# Fitting a nanobody to a VRR-NUC domain

A tyrosine sits in the last helix of our target, a VRR-NUC domain-containing protein, offering a binder both an aromatic ring and a polar stretch of backbone. Around it lie the strands, loops and neighbouring helix that complete the site. Every structure and binding outcome here comes from computation, not experiment.

Target sequence: MGSTLMTKEGRVQKYAKDRFEALGGLVRKLSYEGRSGAPDLLVILPGGIVWFVEVKKDENTKPDPHQLREHERMRKRGANVFVVGSFKQVDDLIASYYS

Starting nanobody: EVQLQASGGGLVQAGGSLRLSCAASGSINYINIAAWYRQSPGKERELVAKSSGATTIYADSVKGRFTISNDAAKNTVDLQMNSLKPEDTAVYYCNAYIEVLVRGVVSDENVWGQGTQVTVSS

Co-folded model of the target and the binder:
Amino acid sequence: MGSTLMTKEGRVQKYAKDRFEALGGLVRKLSYEGRSGAPDLLVILPGGIVWFVEVKKDENTKPDPHQLREHERMRKRGANVFVVGSFKQVDDLIASYYS
Amino acid sequence: EVQLQASGGGLVQAGGSLRLSCAASGSINYINIAAWYRQSPGKERELVAKSSGATTIYADSVKGRFTISNDAAKNTVDLQMNSLKPEDTAVYYCNAYIEVLVRGVVSDENVWGQGTQVTVSS
Repeated sequence: MGSTLMTKEGRVQKYAKDRFEALGGLVRKLSYEGRSGAPDLLVILPGGIVWFVEVKKDENTKPDPHQLREHERMRKRGANVFVVGSFKQVDDLIASYYS
Repeated sequence: EVQLQASGGGLVQAGGSLRLSCAASGSINYINIAAWYRQSPGKERELVAKSSGATTIYADSVKGRFTISNDAAKNTVDLQMNSLKPEDTAVYYCNAYIEVLVRGVVSDENVWGQGTQVTVSS
């Protein structure tokens, strides 16, 4: 468990990291050098599966337009780009992918 | 609200082909994960095919015969079923994990479509 002083977004990110690691995932924070819009997490799962995961403060947080455009560009090339803002959304993502 | 509509089922002779289509409607930004499941009477629902990004997964019983395809521009997920066998007889359901964009808010929803009957005769 991380720090007890984490923000709400930090709690969702930690939860996501823990759940993805439980799947055998390697989880890394992602940033672009000199460019905006990178998803928060790079996740590499068994079988060479790659997820890019954006973590919102909560389910009602509006994403940055630059992020939305970058998600579109990544998806156009076949990338898995997911957006989560709650523990439930993390669980739903995993269930949808692996069930 | 987001809805999925499955279509394309019917009666076909063994060895024949069918194409199922799953159309998503509503405030859809992107279909992240799409799947086809099937259920025969007295059996549990089973995964047939799943697509996410460039990755596809097929049940062993349909590999080489069925192909899942995702058309993001049309918000459809199709299942091309070739070399059909009587054991493929089932109700087929589409399922999708969909990114919904309403008034600038992005949220993901897991949605099921109504089933479409596929019957393969000898």

Numbering runs sequentially along each chain, not by an antibody scheme, and both chains happen to have a Tyr97. Each mutant makes one swap in the incumbent, the best design so far. The nanobody's binding loops are called CDR1, CDR2 and CDR3.

## The last helix and the strand beside it

In which direction does Y97N push binding?

Result: Steeply downward, by prediction. The binder's Tyr97, in CDR3, lies against Asp92, Leu93 and Ser96 of the target's last helix. With asparagine, the nanobody cannot be placed reliably on the target. A small polar amide probably cannot cover the helix as a ring does. The starting design stays.

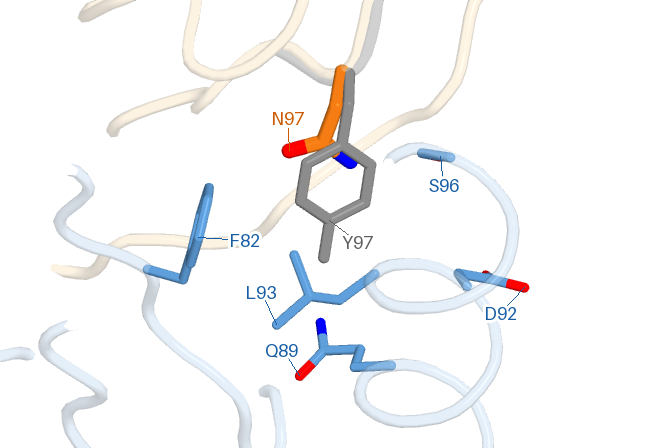
Y97N laid onto the earlier pose, with the old side chain gray, the new one orange, and target residues including Asp92, Leu93 and Ser96 blue. Each close-up shows one of several predicted models, with close polar atoms joined by dashes; only those that persist from model to model count as bonds in the text.

How would binding shift if the nanobody took on S52G?

Result: It is predicted to weaken greatly. Ser52, in CDR2, hydrogen-bonds to the target's Asn80 and rests against the target's Tyr97. The glycine mutant yields no trustworthy complex and is dropped. Removing the side chain may leave a gap beside the ring and loosen the loop.

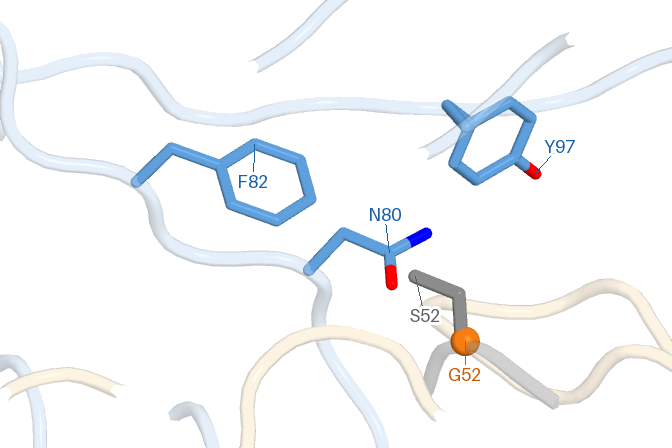
S52G laid onto the earlier pose, beside target Asn80, Phe82 and Tyr97.

## Along CDR3

Could S107N weaken the interaction?

Result: Unlikely; it is predicted to strengthen it. The binder's Ser107 only grazes target Lys56 and Gln89. Asparagine hydrogen-bonds to Gln89 and to the backbone of target Glu59, and nestles against that glutamate too. Its longer side chain, able to donate and accept hydrogen bonds, seems to span a gap that serine cannot. This mutant becomes the incumbent.

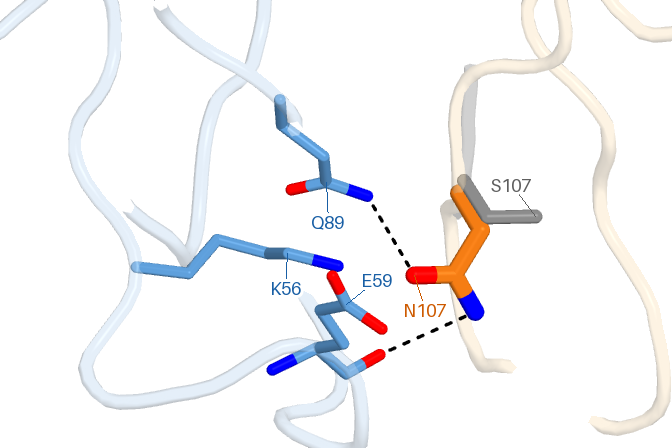
S107N with target Lys56, Glu59 and Gln89.

With Asn107 in place, does Y97N make a stronger binder than the incumbent, or a weaker one?

Result: A far weaker one, as modelled. Here the binder's Tyr97 covers target Asp92, Leu93 and Ser96 and also hydrogen-bonds to the backbone of Gln89. Asparagine again leaves the binding arrangement uncertain and is rejected. The gain at position 107 apparently cannot make up for the ring.

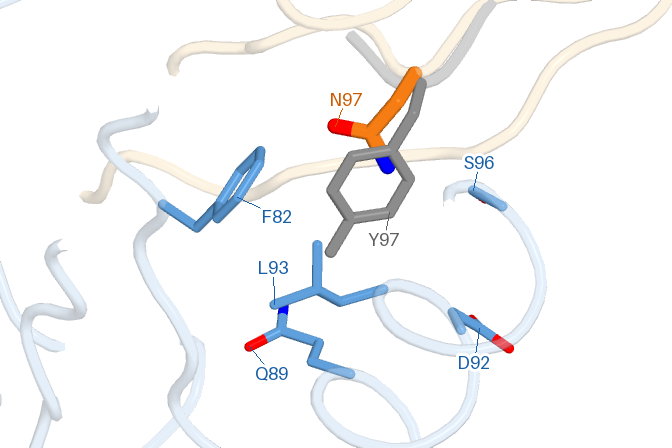
Y97N laid onto the incumbent's pose, near target Gln89, Asp92, Leu93 and Ser96.

What is the predicted effect of R103G on binding?

Result: Neutral. The binder's Arg103 makes only glancing contact with target Lys62, and so does glycine. The long, charged side chain seems to add little to the interface. With no clear gain, the incumbent keeps its arginine.

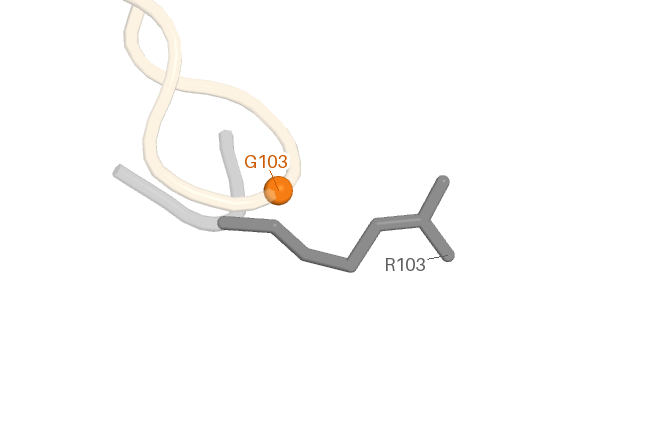
R103G, with no target residue close enough to draw.

Is N107E good or bad for binding?

Result: Bad; predicted binding drops sharply. The binder's Asn107 links the target's Glu59 backbone with Gln89, whereas glutamate gives no dependable complex. Its carboxylate cannot donate a hydrogen bond and would bring negative charge near Glu59, either of which could explain the loss. Asn107 stays.

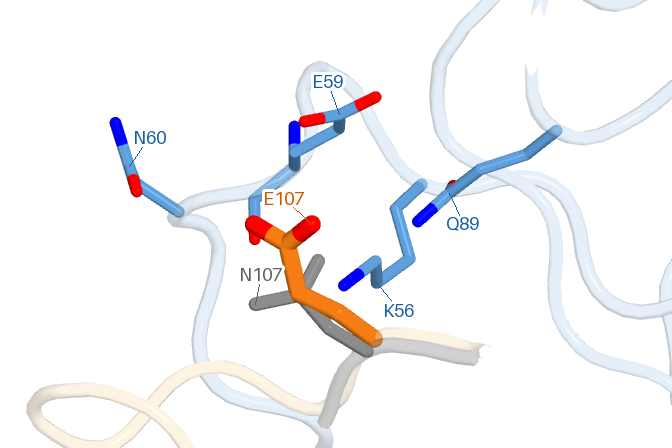
N107E laid onto the incumbent's pose, among target Lys56, Glu59, Asn60 and Gln89.

## CDR2 and the target's Asn60 loop

Which way does S52T move binding?

Result: Far downward, in the prediction. Threonine keeps a hydroxyl like the one the binder's Ser52 offers target Asn80, yet no convincing bound arrangement emerges. Its extra methyl group may be too much for the space beside target Tyr97. The incumbent keeps serine.

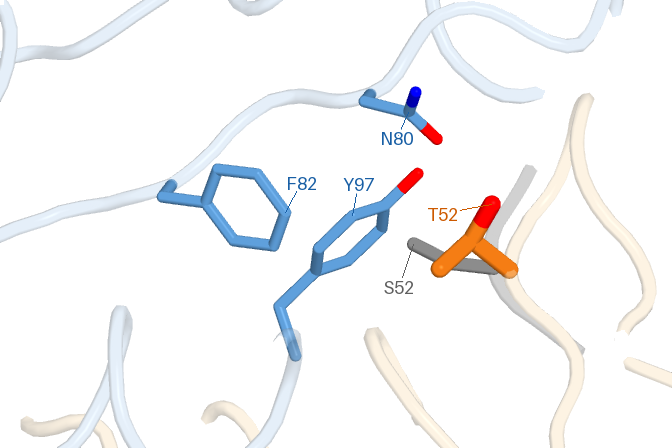
S52T beside target Asn80, Phe82 and Tyr97.

What would happen to binding with V105N?

Result: It is expected to weaken. Val105, in CDR3, leans on Asn60 and Lys62 in a target loop. Asparagine stays against Asn60 and hydrogen-bonds to its backbone, but loses Lys62; elsewhere, the binder's Tyr97 picks up contact with target Phe82. These gains apparently do not repay the loss of valine's nonpolar packing, and the swap is discarded.

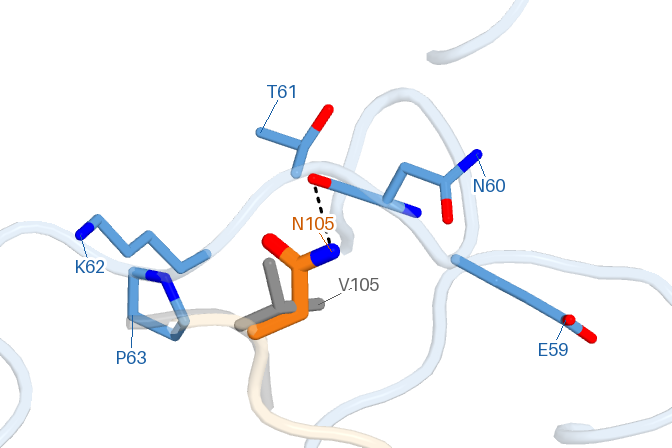
V105N along the target loop from Glu59 to Pro63.

Could I57R loosen the nanobody's hold?

Result: Unlikely; the modelled hold tightens. Ile57, in CDR2, has no consistent contact with the target. Arginine reaches the backbone of target Tyr97 and hydrogen-bonds to it. A long, positively charged donor plausibly suits the end of a helix, where backbone carbonyls are left exposed. I57R joins S107N in the incumbent.

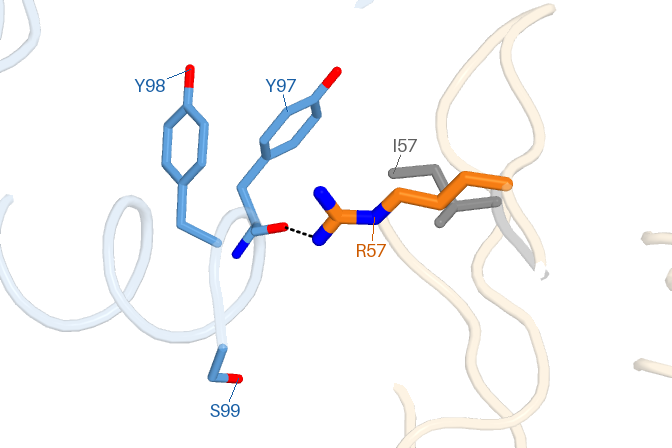
I57R with target Tyr97, Tyr98 and Ser99.

## The helix face around Ser96

Is the Y97F mutant a stronger binder than the incumbent, or a weaker one?

Result: Neither; it is predicted to bind about equally well. Phenylalanine covers target Asp92, Leu93 and Ser96 just as tyrosine does, although the binder's Asn107 loses its packing against target Glu59. This suggests that the ring matters much more than the hydroxyl. The incumbent retains tyrosine.

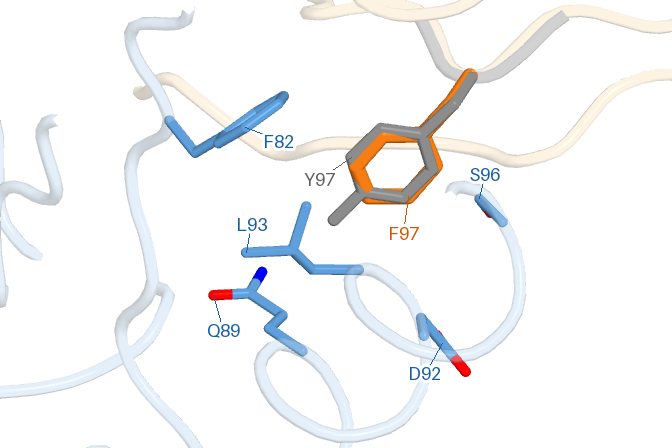
Y97F against target Asp92, Leu93 and Ser96.

What is the computed effect of I33L on binding, in brief?

Result: Strongly negative. Ile33, in CDR1, sits against target Phe82, Ser96 and Tyr97, and leucine touches the same residues. Elsewhere, the binder's Arg57 loses its hydrogen bond to the target's Tyr97 backbone. Different branching may shift the fit, but the contacts do not fully explain so large a drop. Ile33 stays.

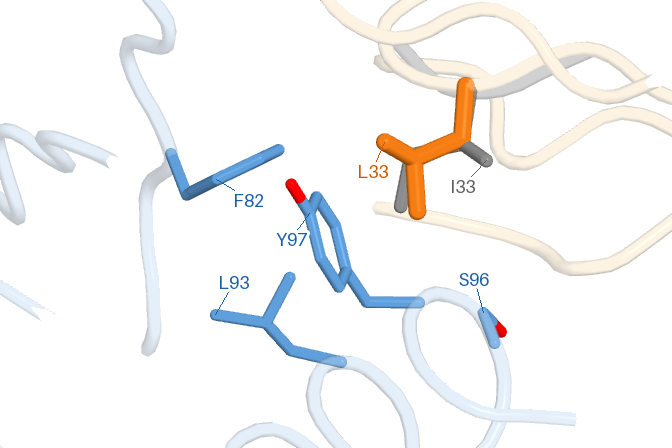
I33L among target Phe82, Leu93, Ser96 and Tyr97.

## Around the target's Asn80 and Arg75

Does T55N help or hurt binding?

Result: It helps; predicted affinity rises. Thr55, in CDR2, makes no lasting contact, while asparagine hydrogen-bonds to target Asn80. The binder's Tyr97 also gains a hydrogen bond to the backbone of target Leu93. The amide's extra reach probably lets an idle position join the interface, and T55N is carried forward.

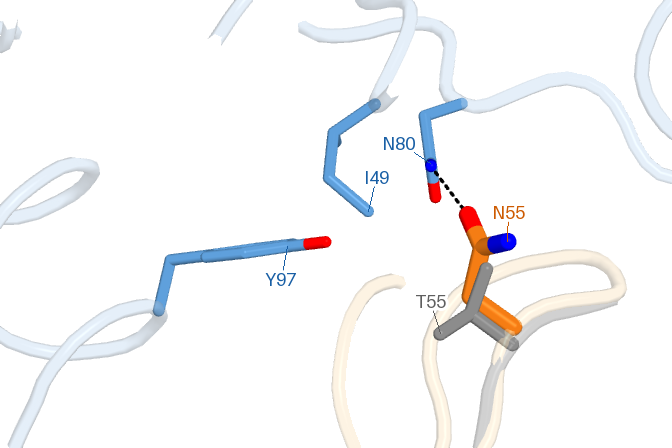
T55N with target Ile49, Asn80 and Tyr97.

In which direction does S52K send binding?

Result: Sharply downward, as computed. Lysine still touches target Tyr97 and hydrogen-bonds to its backbone, but gives up serine's bond to Asn80. The binder also loses the hydrogen bonds from Asn32 to target Arg75 and from the Gly53 backbone to target Asn80, along with Ala54's packing against target Gly78. The long side chain seems to pry its neighbours away, and the swap is rejected.

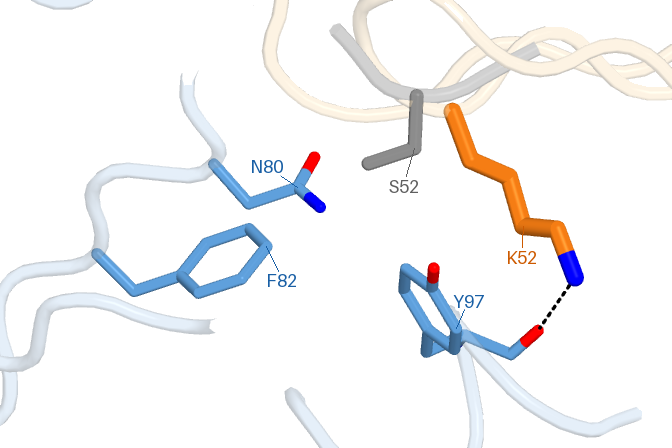
S52K beside target Asn80, Phe82 and Tyr97.

How would binding change if the nanobody took on Y30N?

Result: It is predicted to weaken. Tyr30, in CDR1, rests on target Arg75, and so does asparagine, so the contacts alone do not explain the difference. An aromatic ring may offer arginine's flat, charged end a better surface than a small amide can. Tyr30 remains.

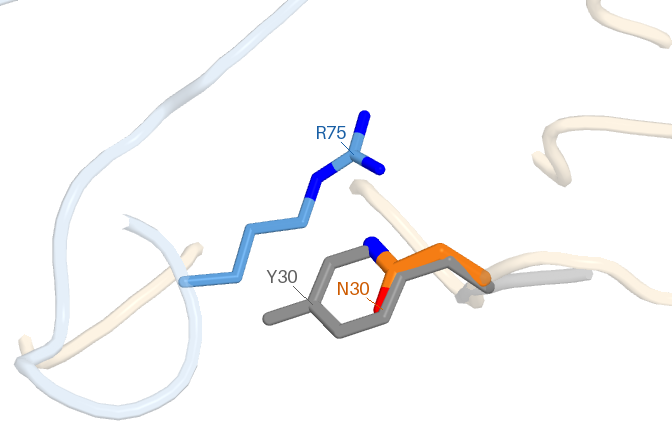
Y30N next to target Arg75.

Could S52A weaken the interaction?

Result: Unlikely; predicted binding stays similar. Alanine cannot make serine's hydrogen bond to target Asn80, but still lies against target Tyr97. Set beside glycine, threonine and lysine, it suggests that this position needs a very small side chain, with the hydroxyl optional. The incumbent is unchanged.

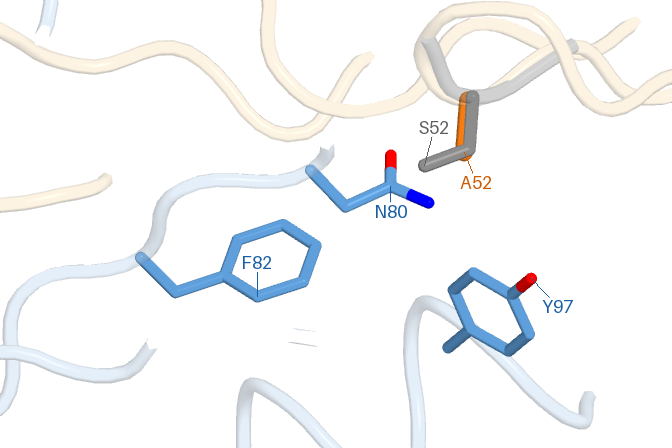
S52A beside target Asn80, Phe82 and Tyr97.

Which describes the G53K mutant better, a stronger binder or a weaker one?

Result: A much weaker one, by prediction. Lysine keeps glycine's backbone hydrogen bond to target Asn80 and adds contact with Gly78 and Ala79, while the binder's Tyr97 meets target Phe82. But hydrogen bonds vanish between binder Asn32 and target Arg75, binder Ser52 and target Asn80, and the backbones of binder Ala54 and target Gly78. The added bulk probably unseats a closely fitted loop, so Gly53 stays.

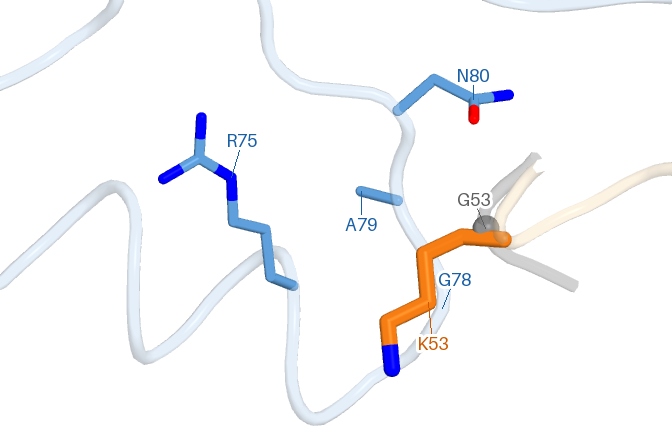
G53K with target Arg75, Gly78, Ala79 and Asn80.

## The whole interface

The best design is S107N/I57R/T55N, which is predicted to bind far better than the start and has a confidently modelled interface.

Final sequence: EVQLQASGGGLVQAGGSLRLSCAASGSINYINIAAWYRQSPGKERELVAKSSGANTRYADSVKGRFTISNDAAKNTVDLQMNSLKPEDTAVYYCNAYIEVLVRGVVNDENVWGQGTQVTVSS

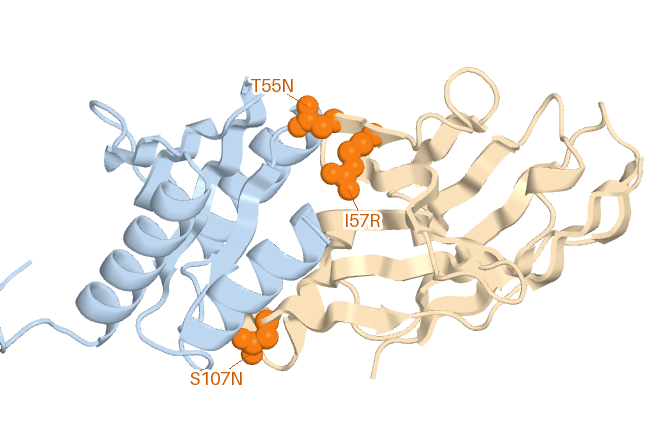
The final complex, with the target pale blue, the binder pale orange and the side chains changed by S107N/I57R/T55N as orange spheres.

What does this target want? Along its last helix, the predictions favor an aromatic ring at binder position 97, either tyrosine or phenylalanine, and isoleucine over leucine at 33. They also prefer Tyr30 against target Arg75 and Val105 against target Asn60 and Lys62. The binder's Asn32, Tyr37, Lys50, Ala54, Glu99, Val106 and Asn110 make contacts too, but no mutant tests them.

In CDR2, the predictions favor staying small, with serine or alanine at 52 and glycine at 53. The gains come from longer hydrogen-bonding side chains where there was little contact: Asn107 toward target Lys56, Glu59 and Gln89, Asn55 toward target Asn80, and Arg57 near the helix end. Arg57's hydrogen bond is absent from the final model, so its role is less certain.

The swaps to avoid, by these predictions, are glycine, threonine or lysine at 52, lysine's bulk at 53, glutamate at 107, and asparagine in place of the packing side chains at 30, 97 and 105.